Q: What chemical problem does this site on the isochorismatase family protein from Coprobacillus cateniformis pose for a nanobody?

A: It is built largely from strands, with hydrophobic side chains lying close to glutamates. A binder has to cover the greasy surface while giving hydrogen-bond partners to the backbone and acidic groups it buries. All structures here, and every gain, loss or tie, are computed estimates rather than measurements.

Q: These are the sequences, each numbered sequentially, without an antibody numbering scheme.

Target: MLVYHLQTVIEKHYPNSFYETNLHHKLIESEITELVVCGMMTHIYIDTTVRAAKDYGYQITLISDGCATKDLEWNGVTLPATLIQNVYMASLNKKFANVILSSEIV

Starting nanobody: QVQLQESGGGLVQAGGSLRLSCAASGTSFSFSGMGWYRQAPGKERELVASITSRGRPKYADSVKGRFTISRDNAKNTVYLQMNSLKPEDTAVYYCAVNRAIIIAGAHLERYWGQGTQVTVSS

This is the structural model for those sequences.
Amino acid sequence: MLVYHLQTVIEKHYPNSFYETNLHHKLIESEITELVVCGMMTHIYIDTTVRAAKDYGYQITLISDGCATKDLEWNGVTLPATLIQNVYMASLNKKFANVILSSEIV
Amino acid sequence: QVQLQESGGGLVQAGGSLRLSCAASGTSFSFSGMGWYRQAPGKERELVASITSRGRPKYADSVKGRFTISRDNAKNTVYLQMNSLKPEDTAVYYCAVNRAIIIAGAHLERYWGQGTQVTVSS
């Protein structure tokens, strides 16, 4: 039994992976309607890309323990990374993506 | 590493039925679309049926009502039940798995099986 593997890599220049790229076109060409999303940072690249993908109509699975963010500072107050991570996952879950743990992929 | 193993093809009389299976191994495709394509001699490969990770099927007009796609995520397997077969269904049938992983850019992948021959005699 043999497998032919074809891969296309699309680079981005902005947090939103769809903005000024051919990603949507390539997904249509490949007949892809479902996306798996992970990476960093949760509060920028993940947030913007997931919301854009939902607006295009994709089904999104977001791997929460495959995402990371950092402490943020606003007006001298440190916002812990764990709080930021939880807020963004809660905000994105159900409405925009199915948020799961990587253990659920296996 | 990734393997797609197809089975269930063969020779059948018109009006008959066949069930194709494709088991994927080497990675999980539980969150990816899976599907069947076919290619008859002298024709381009065409989508026959696809199914989302949540079980939503899509069919080519030429097979709608006769073919049923299903999947078993626990077994990482996709099936195609082909009923009321016609000679024009004769083709090599290919299993495919499509996934898009968005991590530091986008990675679009398609995996193909080697194909299984389905021949429908009149």

What do Leu108Ser and Glu109Ser do in the binder's CDR3?

A: They are predicted to weaken binding greatly, and are dropped. In the starting design, Leu108 pairs its backbone with target Thr8 and rests against target Lys26, Leu27 and Ile32, while Glu109 touches target His5. The variant has no reliable pose. Losing leucine's hydrophobic bulk is a plausible cause, but the mutations are not separated.

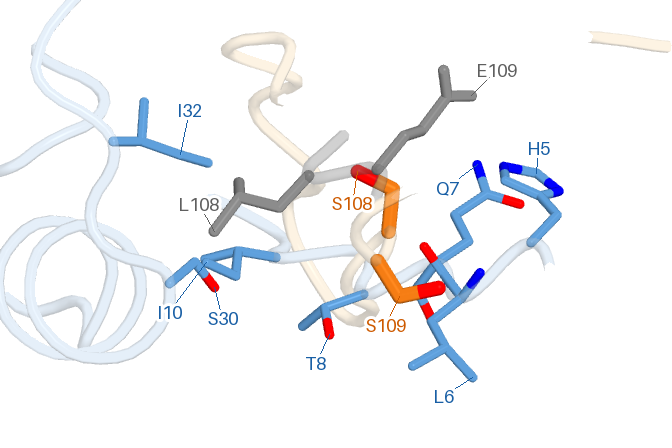
Leu108Ser and Glu109Ser overlaid on the earlier pose near target His5, Thr8 and Ile32, with old side chains gray, new ones orange and target residues blue. Dashes in these pictures mark polar contacts in a single prediction; the description keeps to bonds found in a majority of the models.

Q: What about Phe31Leu in CDR1, with Ile103Ser, Gly105Ser and His107Arg in CDR3?

A: This variant scores above the start and becomes the parent sequence. Leu31 keeps phenylalanine's contacts with target Thr61 and Ile105, trading target Ile100 and Glu104 for Val36. Ser103 still touches target Cys38 and adds a backbone hydrogen bond to target Lys12. Ser105 remains peripheral, and Arg107 lies against target Gln7 without histidine's hydrogen bond. No single mutation can take the credit.

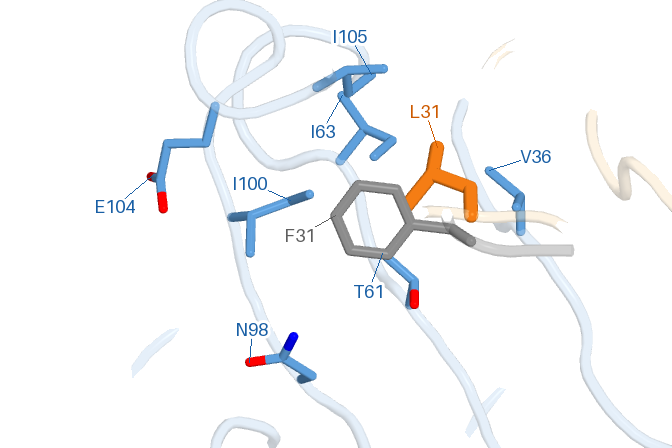
Phe31Leu among target Val36, Thr61, Ile100 and Ile105.

Q: And Ser103Gly alone?

A: It is predicted to be harmless but no improvement, so serine stays. Glycine loses the contact with target Cys38 and keeps the backbone bond to target Lys12, suggesting that this side chain contributes little.

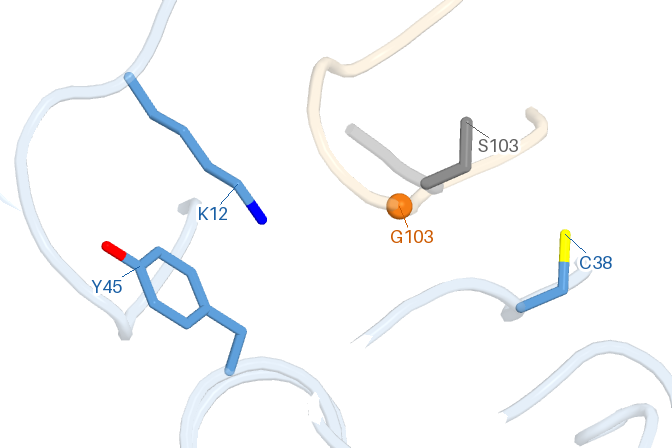
Ser103Gly beside target Lys12 and Cys38.

Q: How do Ser28Arg and Phe29Met in CDR1 fare with Ser53Asp in CDR2 and Arg107Thr?

A: The calculation disfavors them, and the parent sequence stands. Ser53 hydrogen-bonds to target Glu34 and Gln59. Aspartate finds a bond to target Thr33 but puts a negative charge beside Glu34, a likely penalty among the four changes. Arg28 settles against target Ile105, Met29 has no lasting contact, and Thr107 still touches target Gln7.

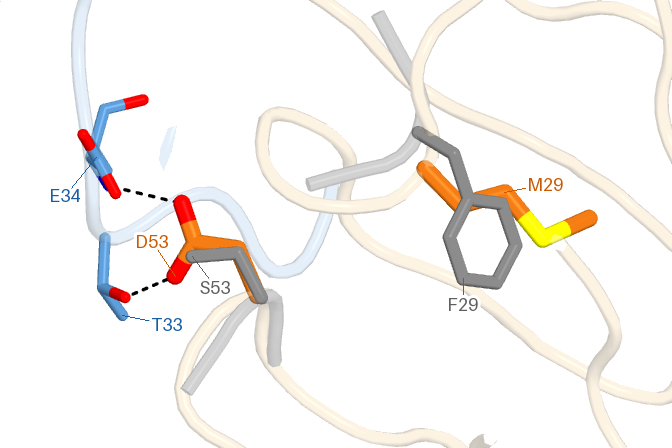
Ser53Asp and Phe29Met, with the old binder overlaid on the new pose and target Thr33 and Glu34 drawn.

Q: What does Arg54Phe do in CDR2?

A: It is predicted to strengthen binding and is carried forward. Arginine lies against target Gln59 and Asn98. Phenylalanine keeps the Gln59 contact, and binder Ser28 gains a hydrogen bond to the backbone of target Val106. A neutral ring may be cheaper to bury than a charge with no salt bridge, though the contacts don't settle it.

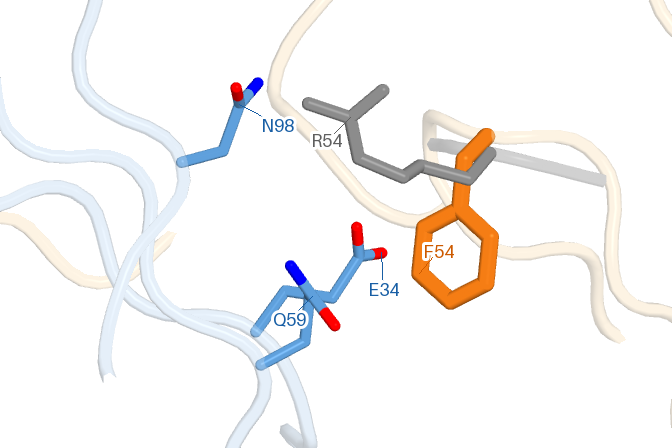
Arg54Phe near target Glu34, Gln59 and Asn98.

Q: What of Gly33Thr in CDR1, with Arg99Ile and Leu108Ile in CDR3?

A: The calculation favors this set, which becomes the parent sequence. Where glycine only grazes target Glu34, threonine hydrogen-bonds to it through both backbone and side chain. Ile99 reaches target Val36, whereas arginine merely brushes target Ile32. Ile108 preserves leucine's contacts. The new hydroxyl and the added hydrophobic contact could both contribute.

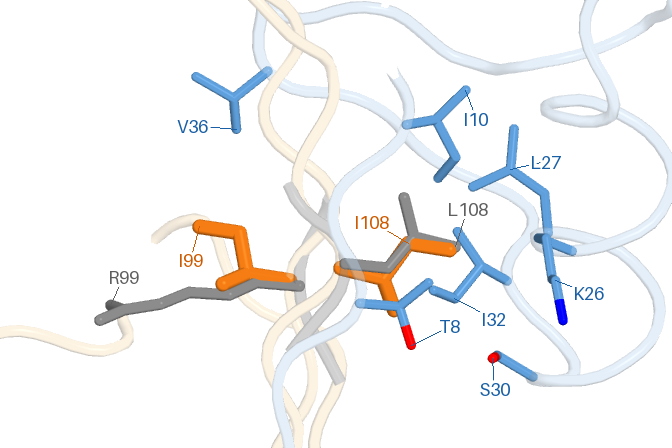
Leu108Ile and Arg99Ile with target Thr8, Leu27, Ile32 and Val36.

Q: How does Ser53Lys compare?

A: It scores far below the parent sequence and is discarded. Lysine replaces serine's side-chain hydrogen bond to target Glu34 with a salt bridge, and also bonds to target Thr61. However, binder Thr33 loses its backbone bond to Glu34, and binder Leu31 leaves Thr61. The long side chain probably disturbs its neighbors. Taken with the aspartate variant, this suggests that a small neutral residue fits better than either charge.

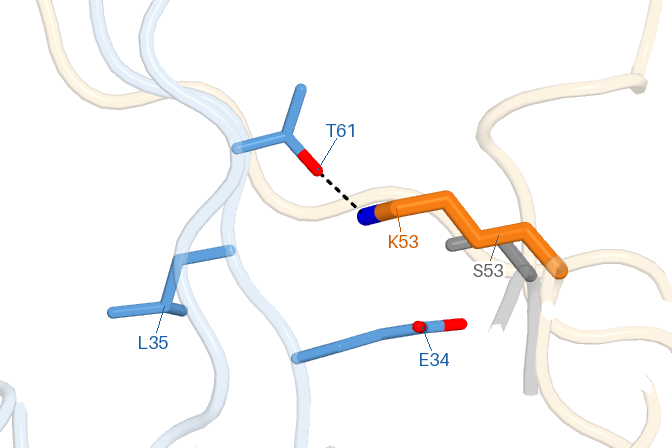
Ser53Lys beside target Glu34 and Thr61.

Q: And Thr52Tyr, next door in CDR2?

A: It is predicted to be harmful, so threonine stays. Tyrosine keeps threonine's contact with target Glu34 and adds a hydrogen bond to target Thr33. Meanwhile binder Phe54 loses target Glu34 and Asn98, and framework Leu47 loses target Glu31. The ring may take up room that the surrounding contacts need.

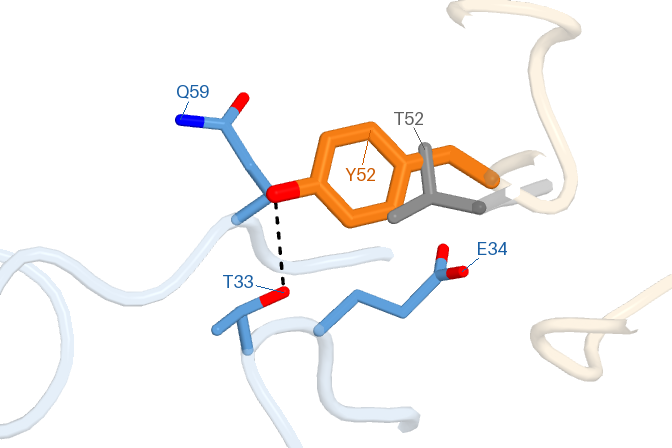
Thr52Tyr near target Thr33, Glu34 and Gln59.

Q: What happens with Ser28Met and Thr52Leu, plus Ala106Met and Tyr111Ser in CDR3?

A: Together they are predicted to weaken binding, and none is kept. Met106 covers more hydrophobic surface than alanine, reaching target Leu27, while its backbone partner shifts from target Ile10 to Thr8. Leu52 still touches target Glu34. But Met28 lacks serine's bond to target Val106, and Ser111 gives up tyrosine's packing against target Val3 and His5. These losses may outweigh the added contact.

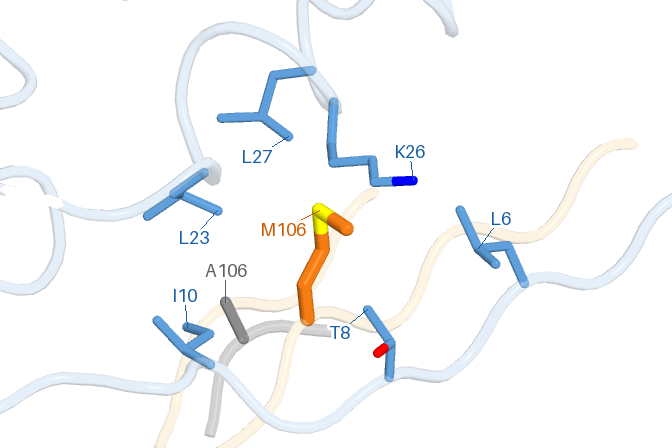
Ala106Met among target Thr8, Ile10, Leu23 and Leu27.

Q: What about Lys58Asn in CDR2 with Glu109Asp?

A: The pair scores level with the parent sequence and is not adopted. Neither residue at binder position 58 has a persistent target contact. Asp109 keeps glutamate's hydrogen bonds to target His5 and Gln7, so the shorter acid appears to do the same job.

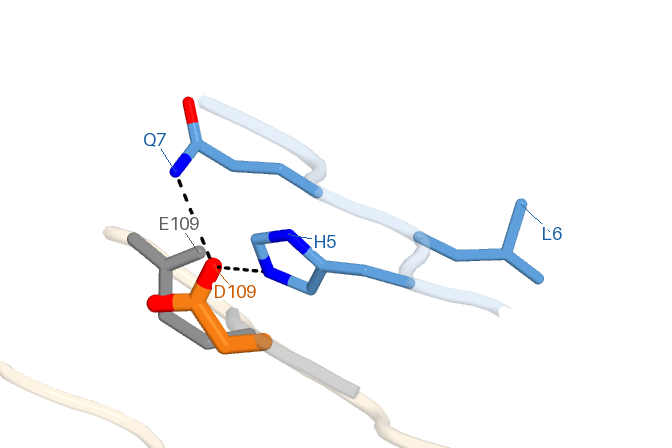
Glu109Asp beside target His5 and Gln7.

Q: How do Ser28Phe and Phe54Trp fare with Ile101Thr and Ser103Asp in CDR3?

A: They are disfavored by the calculation, leaving the parent sequence unchanged. Phe28 exchanges the bond to target Val106 for contact with target Ile105. Trp54 keeps target Gln59 and Asn98 but loses Glu34. Thr101 and Asp103 make much the same contacts as before. Every variant with a larger residue 28 scores lower, though always with other mutations present.

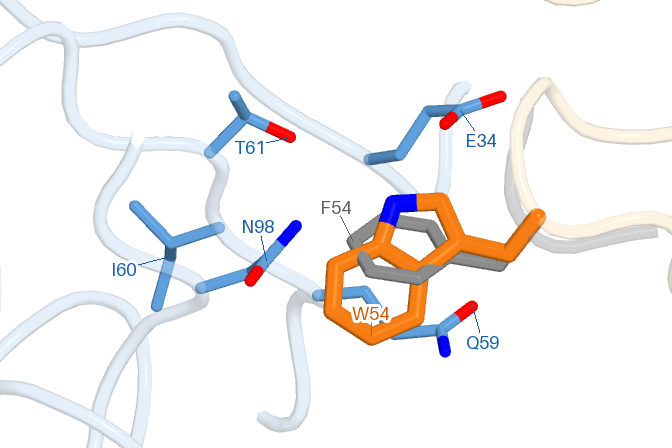
Phe54Trp near target Glu34, Gln59 and Asn98.

Q: And Ala100Asn, Ser105Asp, Ile108Val and Tyr111Ile, all in CDR3?

A: This variant is predicted to weaken binding sharply and is set aside. Val108 keeps target Leu27 but loses target Lys26 and Ile32. Asn100 adds a bond to the backbone of target Glu34, yet places a polar amide against Ile32, and binder Ile99 loses target Val36. Asp105 touches target Val9, and Ile111 retains tyrosine's partners. Poorer hydrophobic cover around Ile32 is one possible explanation.

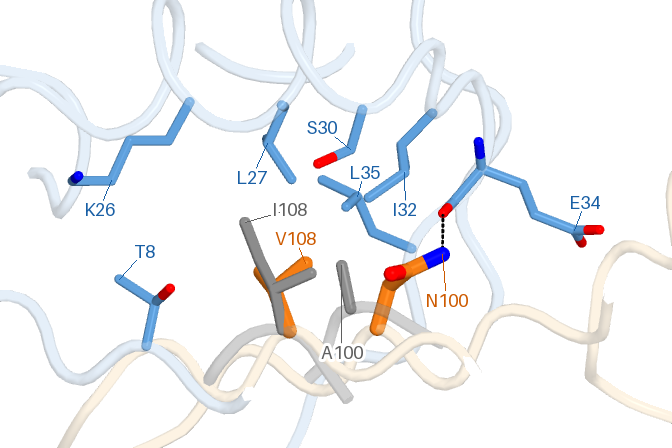
Ile108Val and Ala100Asn around target Leu27, Ile32 and Glu34.

Q: What if Lys58Asn is paired with Asn98Thr in CDR3?

A: That combination is predicted to be helpful and becomes the parent sequence. Asn58 only skims target Thr33, and Thr98 touches target Ile32 less than asparagine does, so the local contacts don't explain the gain. Elsewhere, binder Thr52 gains a hydrogen bond to target Gln59, and binder Thr33 packs against target Glu34. The earlier tie involving Lys58Asn hints that Asn98Thr matters more, without isolating it.

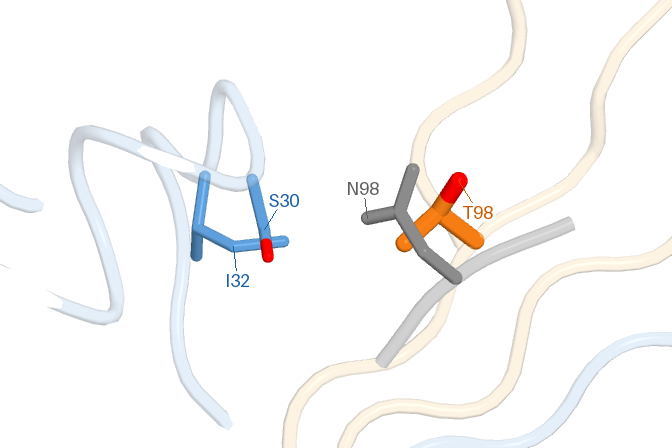
Asn98Thr near target Ser30 and Ile32.

Q: What comes of Ser30Tyr in CDR1 with Ser103Ile and Ile108Pro?

A: They score far below the parent sequence and are not retained. In the parent sequence, binder Ser30 is peripheral, Ser103 touches target Cys38, and Ile108 now pairs its backbone with target Leu6 while contacting target Ile32. The variant yields no dependable pose. Proline is the main suspect, since it has no backbone NH for strand pairing and the starting design already accommodates Ile103.

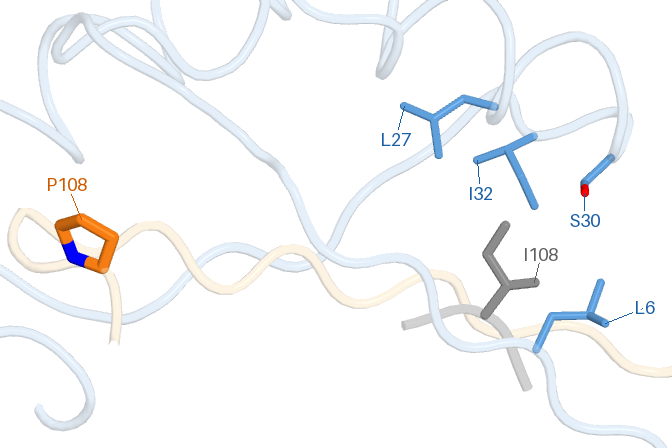
Ile108Pro overlaid on the earlier pose, with target Leu6, Leu27 and Ile32.

Q: What does Ile102Gln do in CDR3?

A: It is predicted to weaken binding, so isoleucine remains. Glutamine keeps the backbone bonds to target Val36 and Cys38 and adds a hydrogen bond to target Ser17, but loses isoleucine's contact with target Leu35. The polar bond apparently does not repay the lost hydrophobic packing.

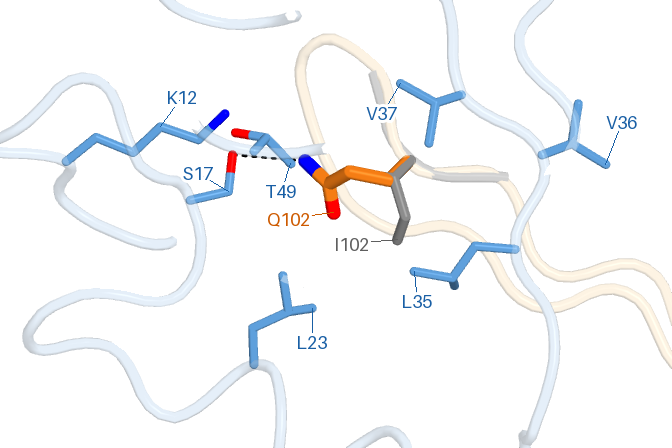
Ile102Gln among target Ser17, Leu35, Val36 and Val37.

Q: And the binder's Thr33Leu?

A: The calculation disfavors it, and threonine is kept. Leucine contacts target Ile32 and gives up threonine's hydrogen bonds to target Glu34. Because this mutation comes alone, it supports a role for a small hydroxyl side chain beside that glutamate.

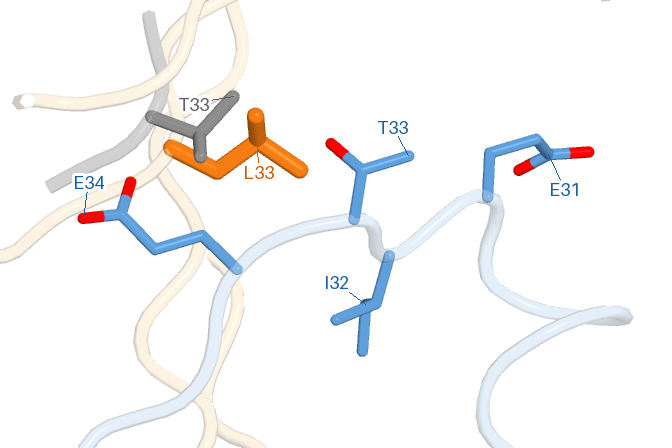
Binder Thr33Leu near target Ile32 and Glu34.

Q: Which design is best overall?

A: The variant that introduces Lys58Asn with Asn98Thr, which scores far above the start and has a confidently predicted interface. It also carries Phe31Leu, Gly33Thr, Arg54Phe, Arg99Ile, Ile103Ser, Gly105Ser, His107Arg and Leu108Ile.

Final nanobody: QVQLQESGGGLVQAGGSLRLSCAASGTSFSLSTMGWYRQAPGKERELVASITSFGRPNYADSVKGRFTISRDNAKNTVYLQMNSLKPEDTAVYYCAVTIAIISASARIERYWGQGTQVTVSS

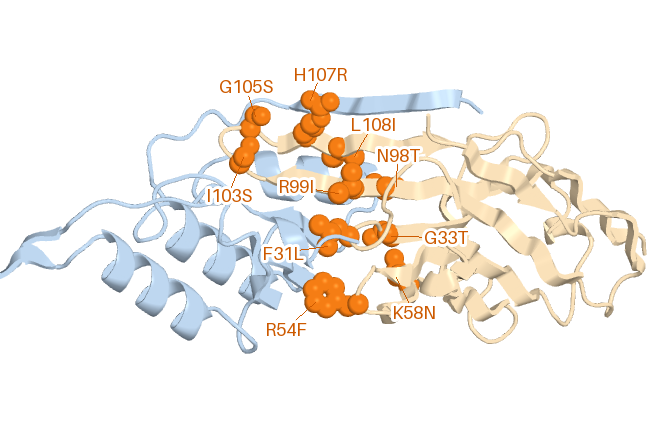
The whole final complex, with the target pale blue, the binder pale orange and side chains that differ from the start as orange spheres.

Q: What does this target want from a binder?

A: The predictions favor an extended CDR3 that pairs backbone to backbone with the target's strands. Binder Ala100 and Ile102 pair with target Val36 and Cys38. Binder Ala106, Ile108, Arg110 and framework Trp112 pair with target Thr8, Leu6, Tyr4 and Leu2, a register two residues away from the starting one. Hydrophobic side chains accompany this pairing: isoleucine at binder position 102, and isoleucine or leucine at 108. The best design also sets Leu31 and Ile99 against target Val36.

Around target Glu34, the calculation prefers small hydroxyl residues at binder positions 33, 52 and 53, with phenylalanine at 54 against target Gln59. Positions 103 and 109 appear to tolerate modest changes.

The predictions argue against charge at binder position 53, bulk at 52, leucine at 33 and a polar amide at 102. With less certainty, since these mutations come in groups, they also disfavor enlarging residue 28, and shrinking residue 108 or making it proline.